Designing a minibinder against a rhodanese domain-containing protein

Our target is a rhodanese domain-containing protein from Neopterygii.

Here is the target sequence: MASTDNVITYDELKALLQKSSSLVIDVRNKEEVEKGAIPGTIHIPVHTVEAELNLDPAAFQAKYGVRKPALDAPDLIFHCQMGRRGGDATTKARGLGFQNARNYAGGYKEWSEKEGK

And here is the starting binder: SRRVRREARRMQRELQRMMQRLVAEIERLKREGSRGARRRARMLSRMLQFLSRIFQFLIDLRAAHQ

Modelled complex:
């Protein structure tokens, strides 16, 4: 697990979603999100994540209705359907300096199975 | 405190719509690229920064009155 310090589990995500300071970003495409999404997440397709995280803080807030995360934000999480795109997004965010960005690798597939949806 | 949270939420929604319109106009002006457009984009950007601070205040206000 040392090489996957940037991965979180279902239980960890469920706890983080209760925190007002967390930000969980669904990086799936539009069609996937329209079919169902994890409550409390915002949607930024994986191919636009880098550009959106480079927005000025005020522009980010205007677009997404939440504070743009600080570079050291402790609870910045990305996820996709089954982990690959979430991992890509996490890597992109860390390359931009979001040093604590993590991936919910189980993705919406695991979430929906465990929530019975 | 419920009345304060309700008013803050209303103000937050209205402010977000204003900020979204400003972002769109700033982007339009940047694409235009003329000297006047660049000057106007800088002015609107300063206004947007101010509104963003107010927006954050409303978020904090709602959280404090939970």
């Amino acid at each position: 697990m040392a090489s996957t310090d940037n991965v979180i589990t279902y239980d960890e995500l469920k706890a983080l979603l209760q925190k007002s300071s967390s930000l969980v970003i669904d990086v799936r495409n539009k069609e996937e999100v329209e079919k169902g999404a994890i409550p409390g997440t915002i949607h930024i397709p994986v191919h636009t994540v880098e550009a959106e995280l480079n927005l000025d803080p005020a522009a980010f807030q205007a677009k997404y209705g939440v504070r743009k995360p600080a570079l050291d934000a402790p609870d910045l999480i990305f996820h996709c359907q089954m982990g690959r795109r979430g991992g890509d997004a996490t890597t992109k965010a860390r390359g931009l300096g979001f040093q604590n960005a993590r991936n919910y690798a189980g993705g919406y597939k695991e979430w929906s199975e465990k929530e019975g949806k | 405190s419920r009345r304060v949270r309700r008013e803050a939420r209303r103000m937050q929604r209205e402010l977000q719509r204003m900020m979204q319109r400003l972002v769109a106009e700033i982007e339009r002006l940047k694409r235009e690229g003329s000297r006047g457009a660049r000057r106007r984009a800088r002015m609107l950007s300063r206004m947007l920064q101010f509104l963003s601070r107010i927006f954050q205040f409303l978020i904090d206000l709602r959280a404090a009155h939970q």

Every structure and every effect we discuss comes from comparing computer predictions, and none has been measured.

We begin with the binder swaps L15V and F55M. L15, on helix 1, has no lasting contact with the target, while F55, on helix 2, rests against target Q61 and G65. In this variant, predicted binding is about as strong as in the parent, our best design so far, which we keep. Methionine still covers Q61 but leaves G65, and binder S52 stops packing against target A58. The aromatic ring seems dispensable.

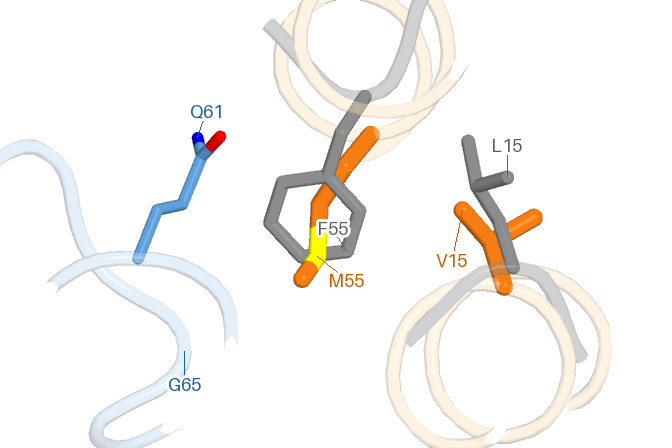
F55M and L15V are shown with target Q61 and G65, with old side chains in gray, new ones in orange and target residues in blue. The close-ups each come from a single predicted structure, whose polar contacts are dashed; some don't hold up in repeat predictions, and the text doesn't count them.

Now take F55N with I59H. Both sit on helix 2 facing target Q61 and G65, which F55 packs against and I59 only grazes. Relative to the parent, this is predicted to be a far poorer binder. It has no reliable placement on the target, so we cannot read new contacts. Perhaps this patch resists trading greasy side chains for polar ones.

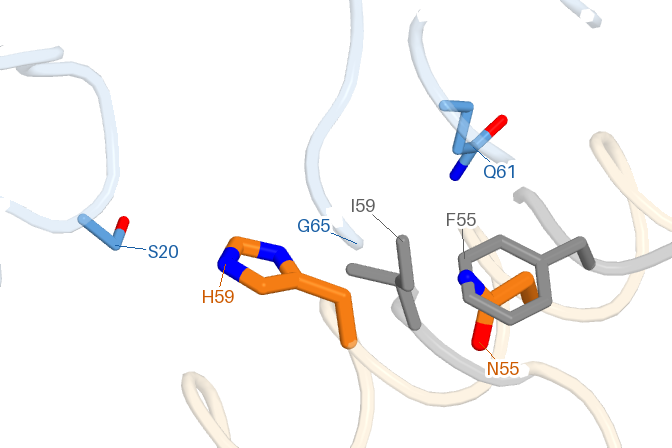
F55N and I59H are shown with target S20, Q61 and G65.

On helix 1, we try Q20Y and V23M. Q20 hydrogen bonds to the backbone of target A62, and V23 leans on target A59. With these swaps, the complex is expected to form much less readily, and its geometry becomes uncertain. A lost hydrogen bond or crowding by larger side chains could be responsible.

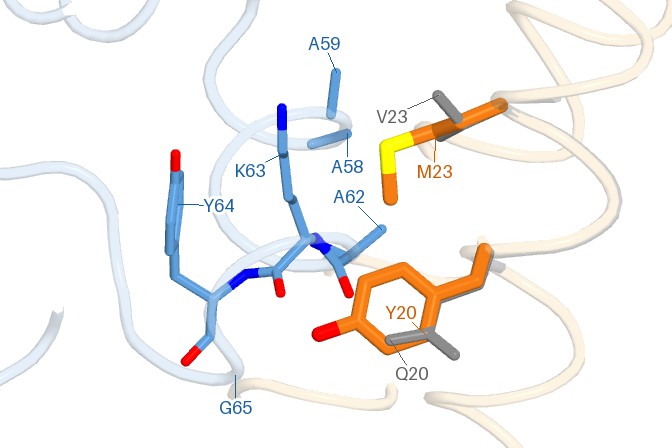
Q20Y and V23M are laid onto the parent's pose, near target A59, A62 and K63.

Next come M19L on helix 1 and L48E on helix 2, where the old residues cover target A62 and A58, respectively. The pair is worth a look because it severely impairs predicted binding. No dependable arrangement emerges. Alanine offers nothing to balance a glutamate's charge, which makes L48E a suspect, though the branched leucine may also fit badly.

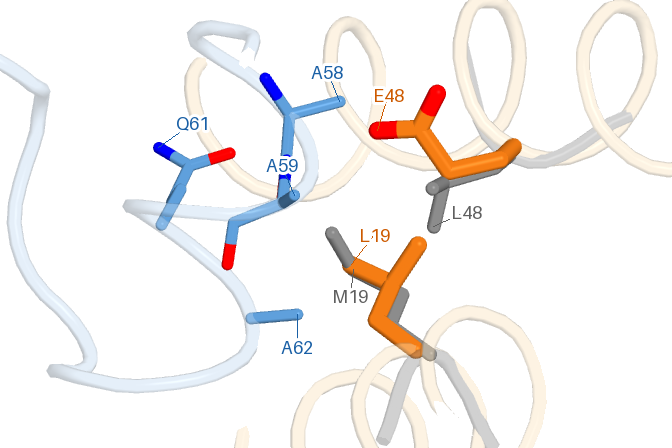
L48E and M19L are laid onto the parent's pose, near target A58, A59, Q61 and A62.

What about Q16V with L48M? Q16, on helix 1, hydrogen bonds to the backbone of target A62, and L48 sits against target A58. In this variant, modelled binding is far weaker than in the parent, with no trustworthy pose. Valine's side chain cannot make that hydrogen bond, and methionine may not reproduce leucine's fit. We cannot separate the two effects.

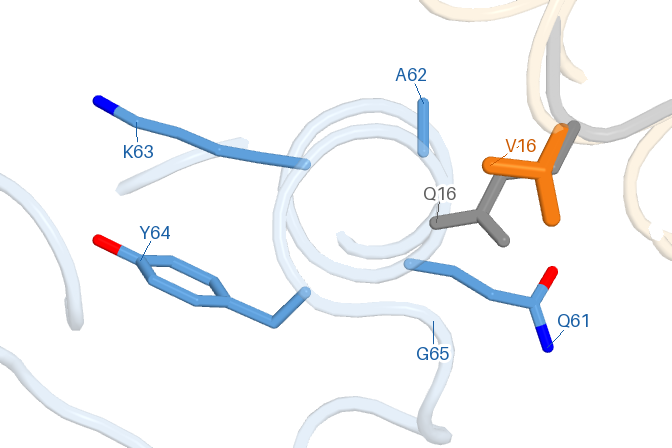
Q16V is laid onto the parent's pose, beside target residues Q61 through G65.

V23Y and F55Q change one packing residue on each helix, V23 against target A59 and F55 against target Q61 and G65. The swaps make a poorer predicted binder than the parent. Its position is unresolved, but tyrosine may be too bulky for valine's place, or glutamine too polar for phenylalanine's.

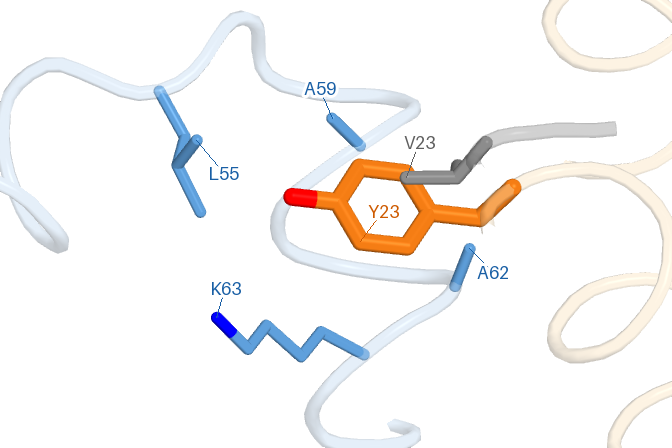
V23Y is shown with target L55, A59, A62 and K63.

Consider Q49N and I59W, both on helix 2. Q49 just brushes target A58, as I59 does target Q61 and G65. Here the complex is predicted to form less readily, and the binder finds no convincing seat. Such faint original contacts explain little, although a large tryptophan might get in the way.

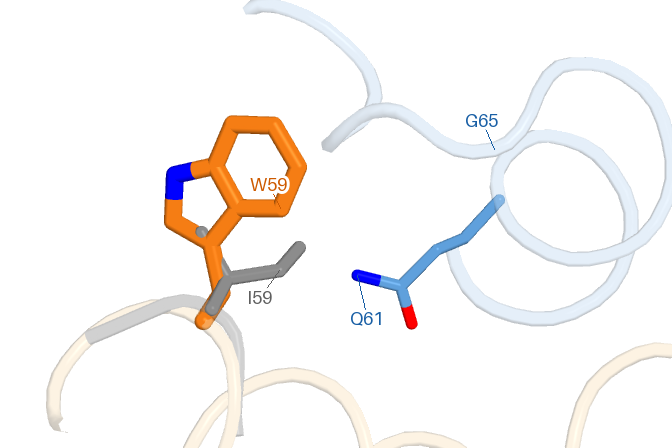
I59W is laid onto the parent's pose, near target Q61 and G65.

We return to F55M, now with its neighbour Q56N. F55 lies against target Q61 and G65, while Q56 hydrogen bonds to Q61 and packs against target R67. This pair deserves attention because it greatly improves predicted binding, and it becomes the parent. N56 keeps both contacts and adds a hydrogen bond to R67. M55 rests on Q61, which binder M19 now reaches too. The shorter amide may sit better between its partners, and F55M changed little alongside L15V, but neither swap is tested alone.

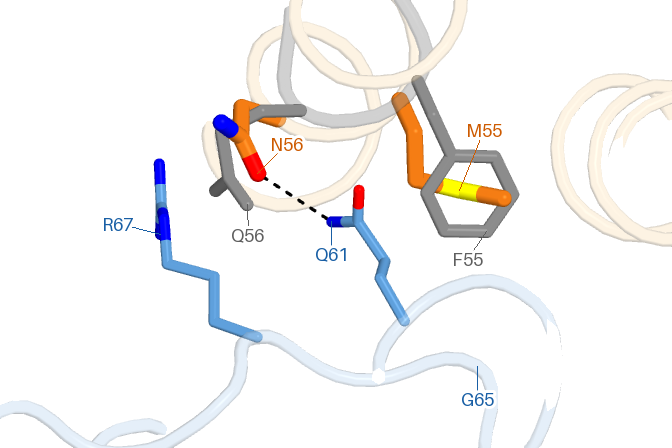
Q56N and F55M are shown with target Q61, G65 and R67.

From this parent we try S52A and D60E on helix 2. S52 touches target A58 and hydrogen bonds to target Q61, and D60 forms a salt bridge with target R67. In this variant, computed binding is much weaker. E60 keeps the salt bridge, whereas A52 hardly reaches either partner. That points toward the missing serine hydroxyl, though the longer acid may carry its own cost.

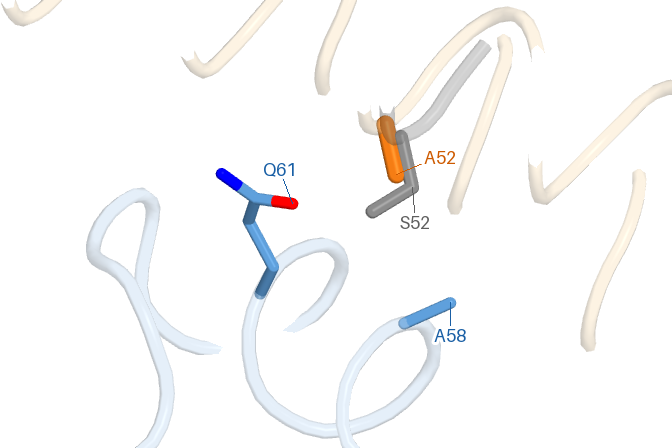
S52A is shown with target A58 and Q61.

Next, L48I alters the leucine on target A58, and D60K replaces the acid paired with target R67. Relative to the parent, we get a far poorer predicted binder, whose placement is unreliable. Lysine puts a positive charge near a positive arginine, so repulsion is plausible. Isoleucine's different branching could also matter.

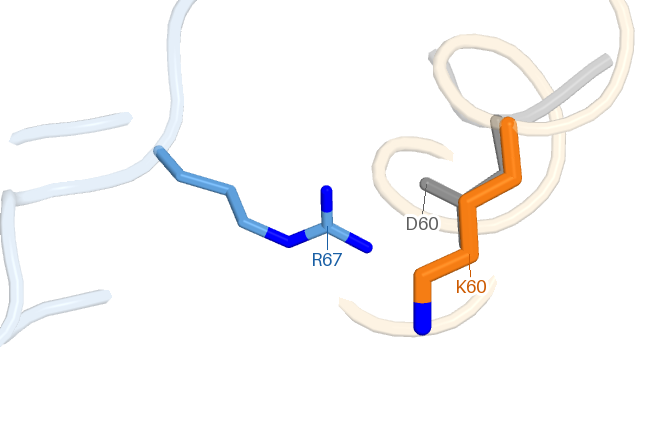
D60K is laid onto the parent's pose, beside target R67.

Now we combine Q20M with A63N. Q20 both packs against target A62 and bonds to its backbone, while A63, late in helix 2, skims target S20. The complex is expected to form less readily. M20 touches target A62 and K63, and N63 settles against S20, but the backbone bond is gone. Binder Q16 also loses its packing on target G65, and M19 its packing on target Q61. The new contacts apparently fail to repay those losses.

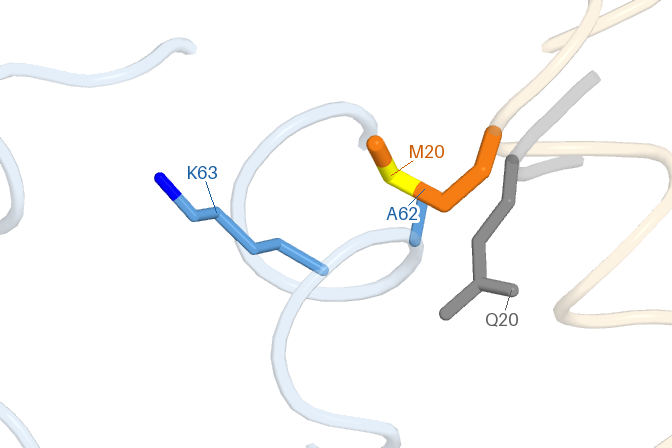
Q20M is shown with target A62 and K63.

Then come Q49I and S52Y. Q49 scarcely meets target A58, while S52 packs there and hydrogen bonds to target Q61. The result is instructive because predicted binding falls. I49 remains peripheral, and Y52 spreads over target P57, A58 and Q61 without the hydrogen bond. Binder M19 and N56 lose packing against target Q61 and R67, respectively. A small hydroxyl seems to suit position 52 better than a broad ring.

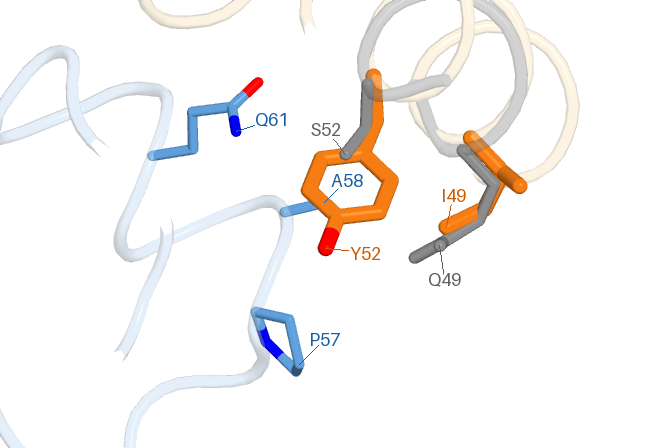
S52Y and Q49I are shown with target P57, A58 and Q61.

What happens with M19S and N56E? M19 covers target Q61 and A62, and N56 hydrogen bonds to target Q61 and R67. In this variant, modelled binding is about as strong as in the parent, which stays. S19 still touches A62, and E56 lies against R67 with neither hydrogen bond. Binder Q16 leaves target G65, but S52 gains a backbone hydrogen bond with Q61, and binder I59 meets target V66. These gains may compensate, as might glutamate's negative charge near the arginine.

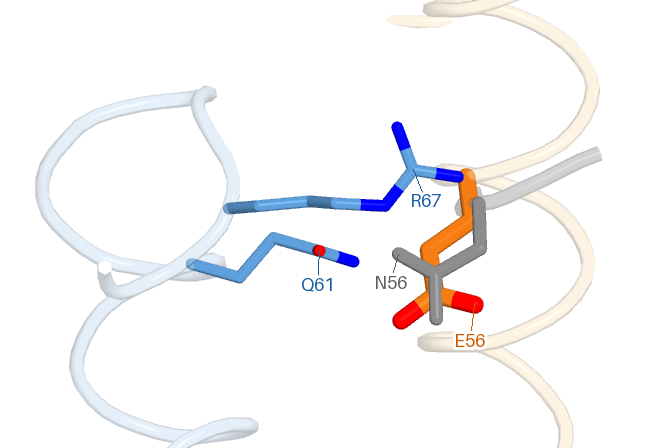
N56E is shown with target Q61 and R67.

We move to Q16L and Q49V. Q16 bonds to the backbone of target A62 and touches target G65, while Q49 grazes target A58. The swaps make a poorer predicted binder than the parent. L16 packs against A62 and G65, and V49 stays marginal. The likely lesson is that nonpolar contact does not replace glutamine's hydrogen bond.

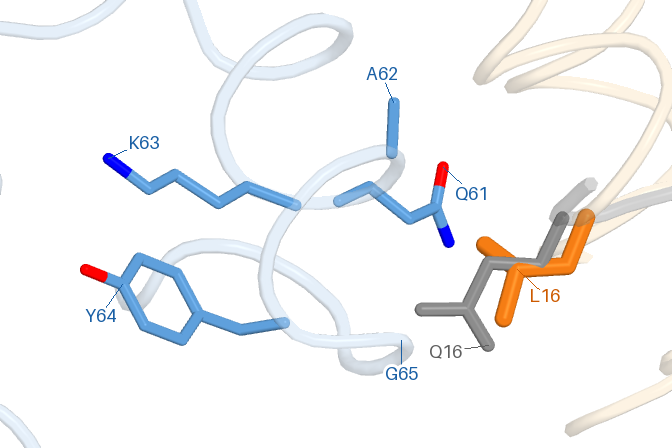
Q16L is shown with target residues Q61 through G65.

Here is D60K again, this time with L48H, changing the salt bridge partner of target R67 and the leucine against target A58. The complex is predicted to form far less readily, with no credible arrangement. Both lysine variants fare badly, consistent with charge repulsion, but both also replace L48, and polar histidine may suit an alanine surface poorly.

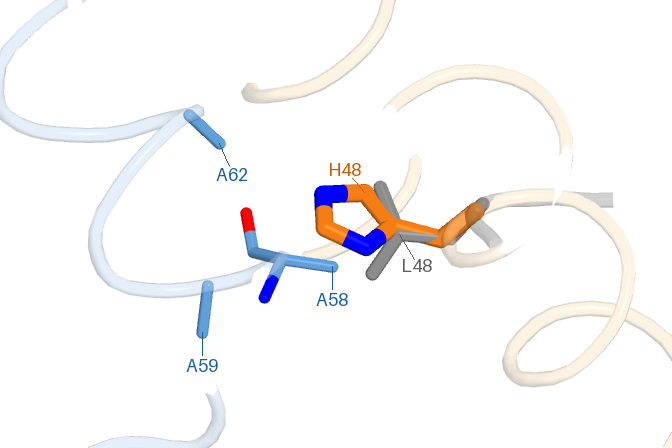
L48H is laid onto the parent's pose, near target A58, A59 and A62.

Now take V4I and L15V, at two helix 1 positions with no persistent target contact. They merit a look because together they improve predicted binding, and we carry both into a new parent. Neither new residue engages the target steadily, and binder Q16 loses its packing on target G65, so the contacts do not explain the gain. An effect within the binder itself is possible.

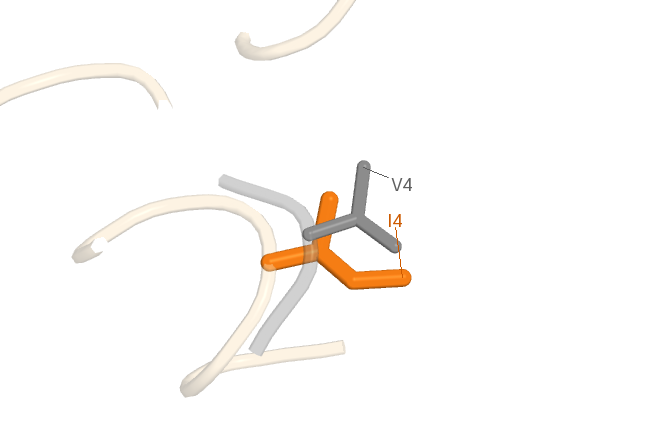
V4I is shown with no target residue close enough to draw.

Next we pair Q12S with N56R. Q12, on helix 1, hydrogen bonds to the backbone of target G65, and N56 bonds to target Q61 and R67. In this variant, computed binding is far weaker than in the parent, and the pose is uncertain. Serine may be too short to reach the backbone, while arginine brings bulk and like charge toward R67.

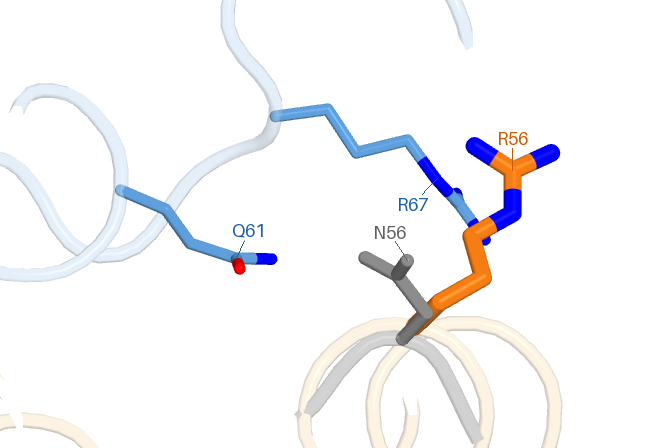
N56R is laid onto the parent's pose, near target Q61 and R67.

Consider Q20E with N56Q, which restores the original glutamine at 56. Q20 bonds to the backbone of target A62, and N56 to target Q61 and R67. With these swaps, the complex is expected to form much less readily, and we have no dependable contacts to inspect. Charged glutamate cannot donate a hydrogen bond to a backbone carbonyl, and the longer amide at 56 may give up the bond to R67.

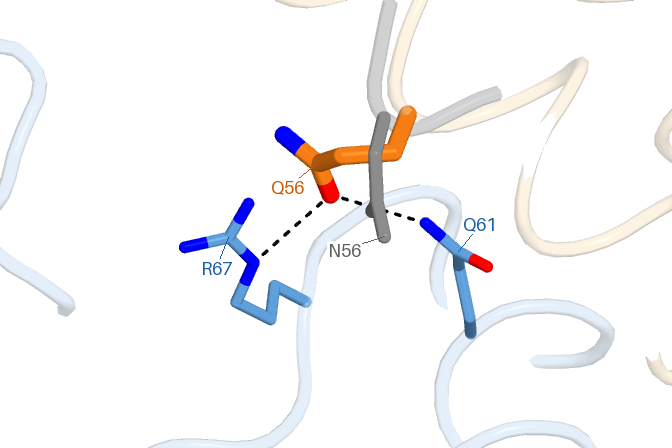
N56Q is shown with target Q61 and R67.

Our best design overall therefore carries V4I, L15V, F55M and Q56N. It is predicted to bind far better than the start, with a confidently modelled interface.

Here is its sequence: SRRIRREARRMQREVQRMMQRLVAEIERLKREGSRGARRRARMLSRMLQFLSRIMNFLIDLRAAHQ

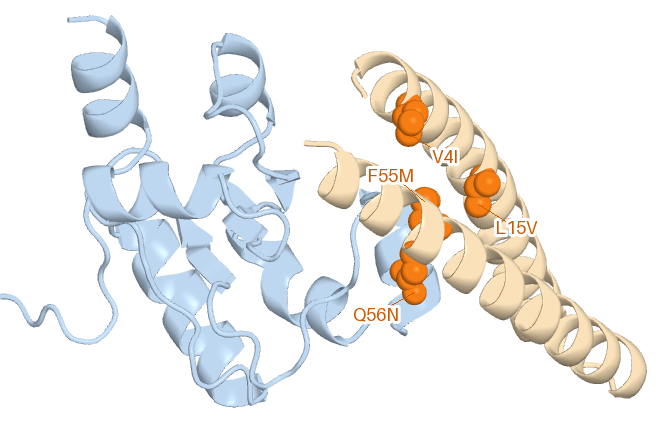
The whole final complex is shown with the target in pale blue, the binder in pale orange and the side chains that differ from the start as orange spheres.

So what does this target want? On binder helix 1, the predictions favor glutamines that hydrogen bond to the target backbone, Q12 at G65, and Q16 and Q20 at A62. They favor moderately sized nonpolar side chains against the target's helix, with V23 on A59, L48 on A58, M55 on Q61, and M19 across Q61 and A62. On binder helix 2, they favor short polar residues, with S52 bonding to target Q61, N56 linking Q61 and R67, and D60 pairing with R67. There is some latitude, since serine at 19 and glutamate at 56 are tolerated together.

The predictions discourage positive charge near target R67, replacing the backbone-binding glutamines, and large rings at binder positions 20, 23, 52 and 59. Every variant that replaces L48 also fares much worse. Because all these swaps come in pairs, each preference for a single position remains an inference.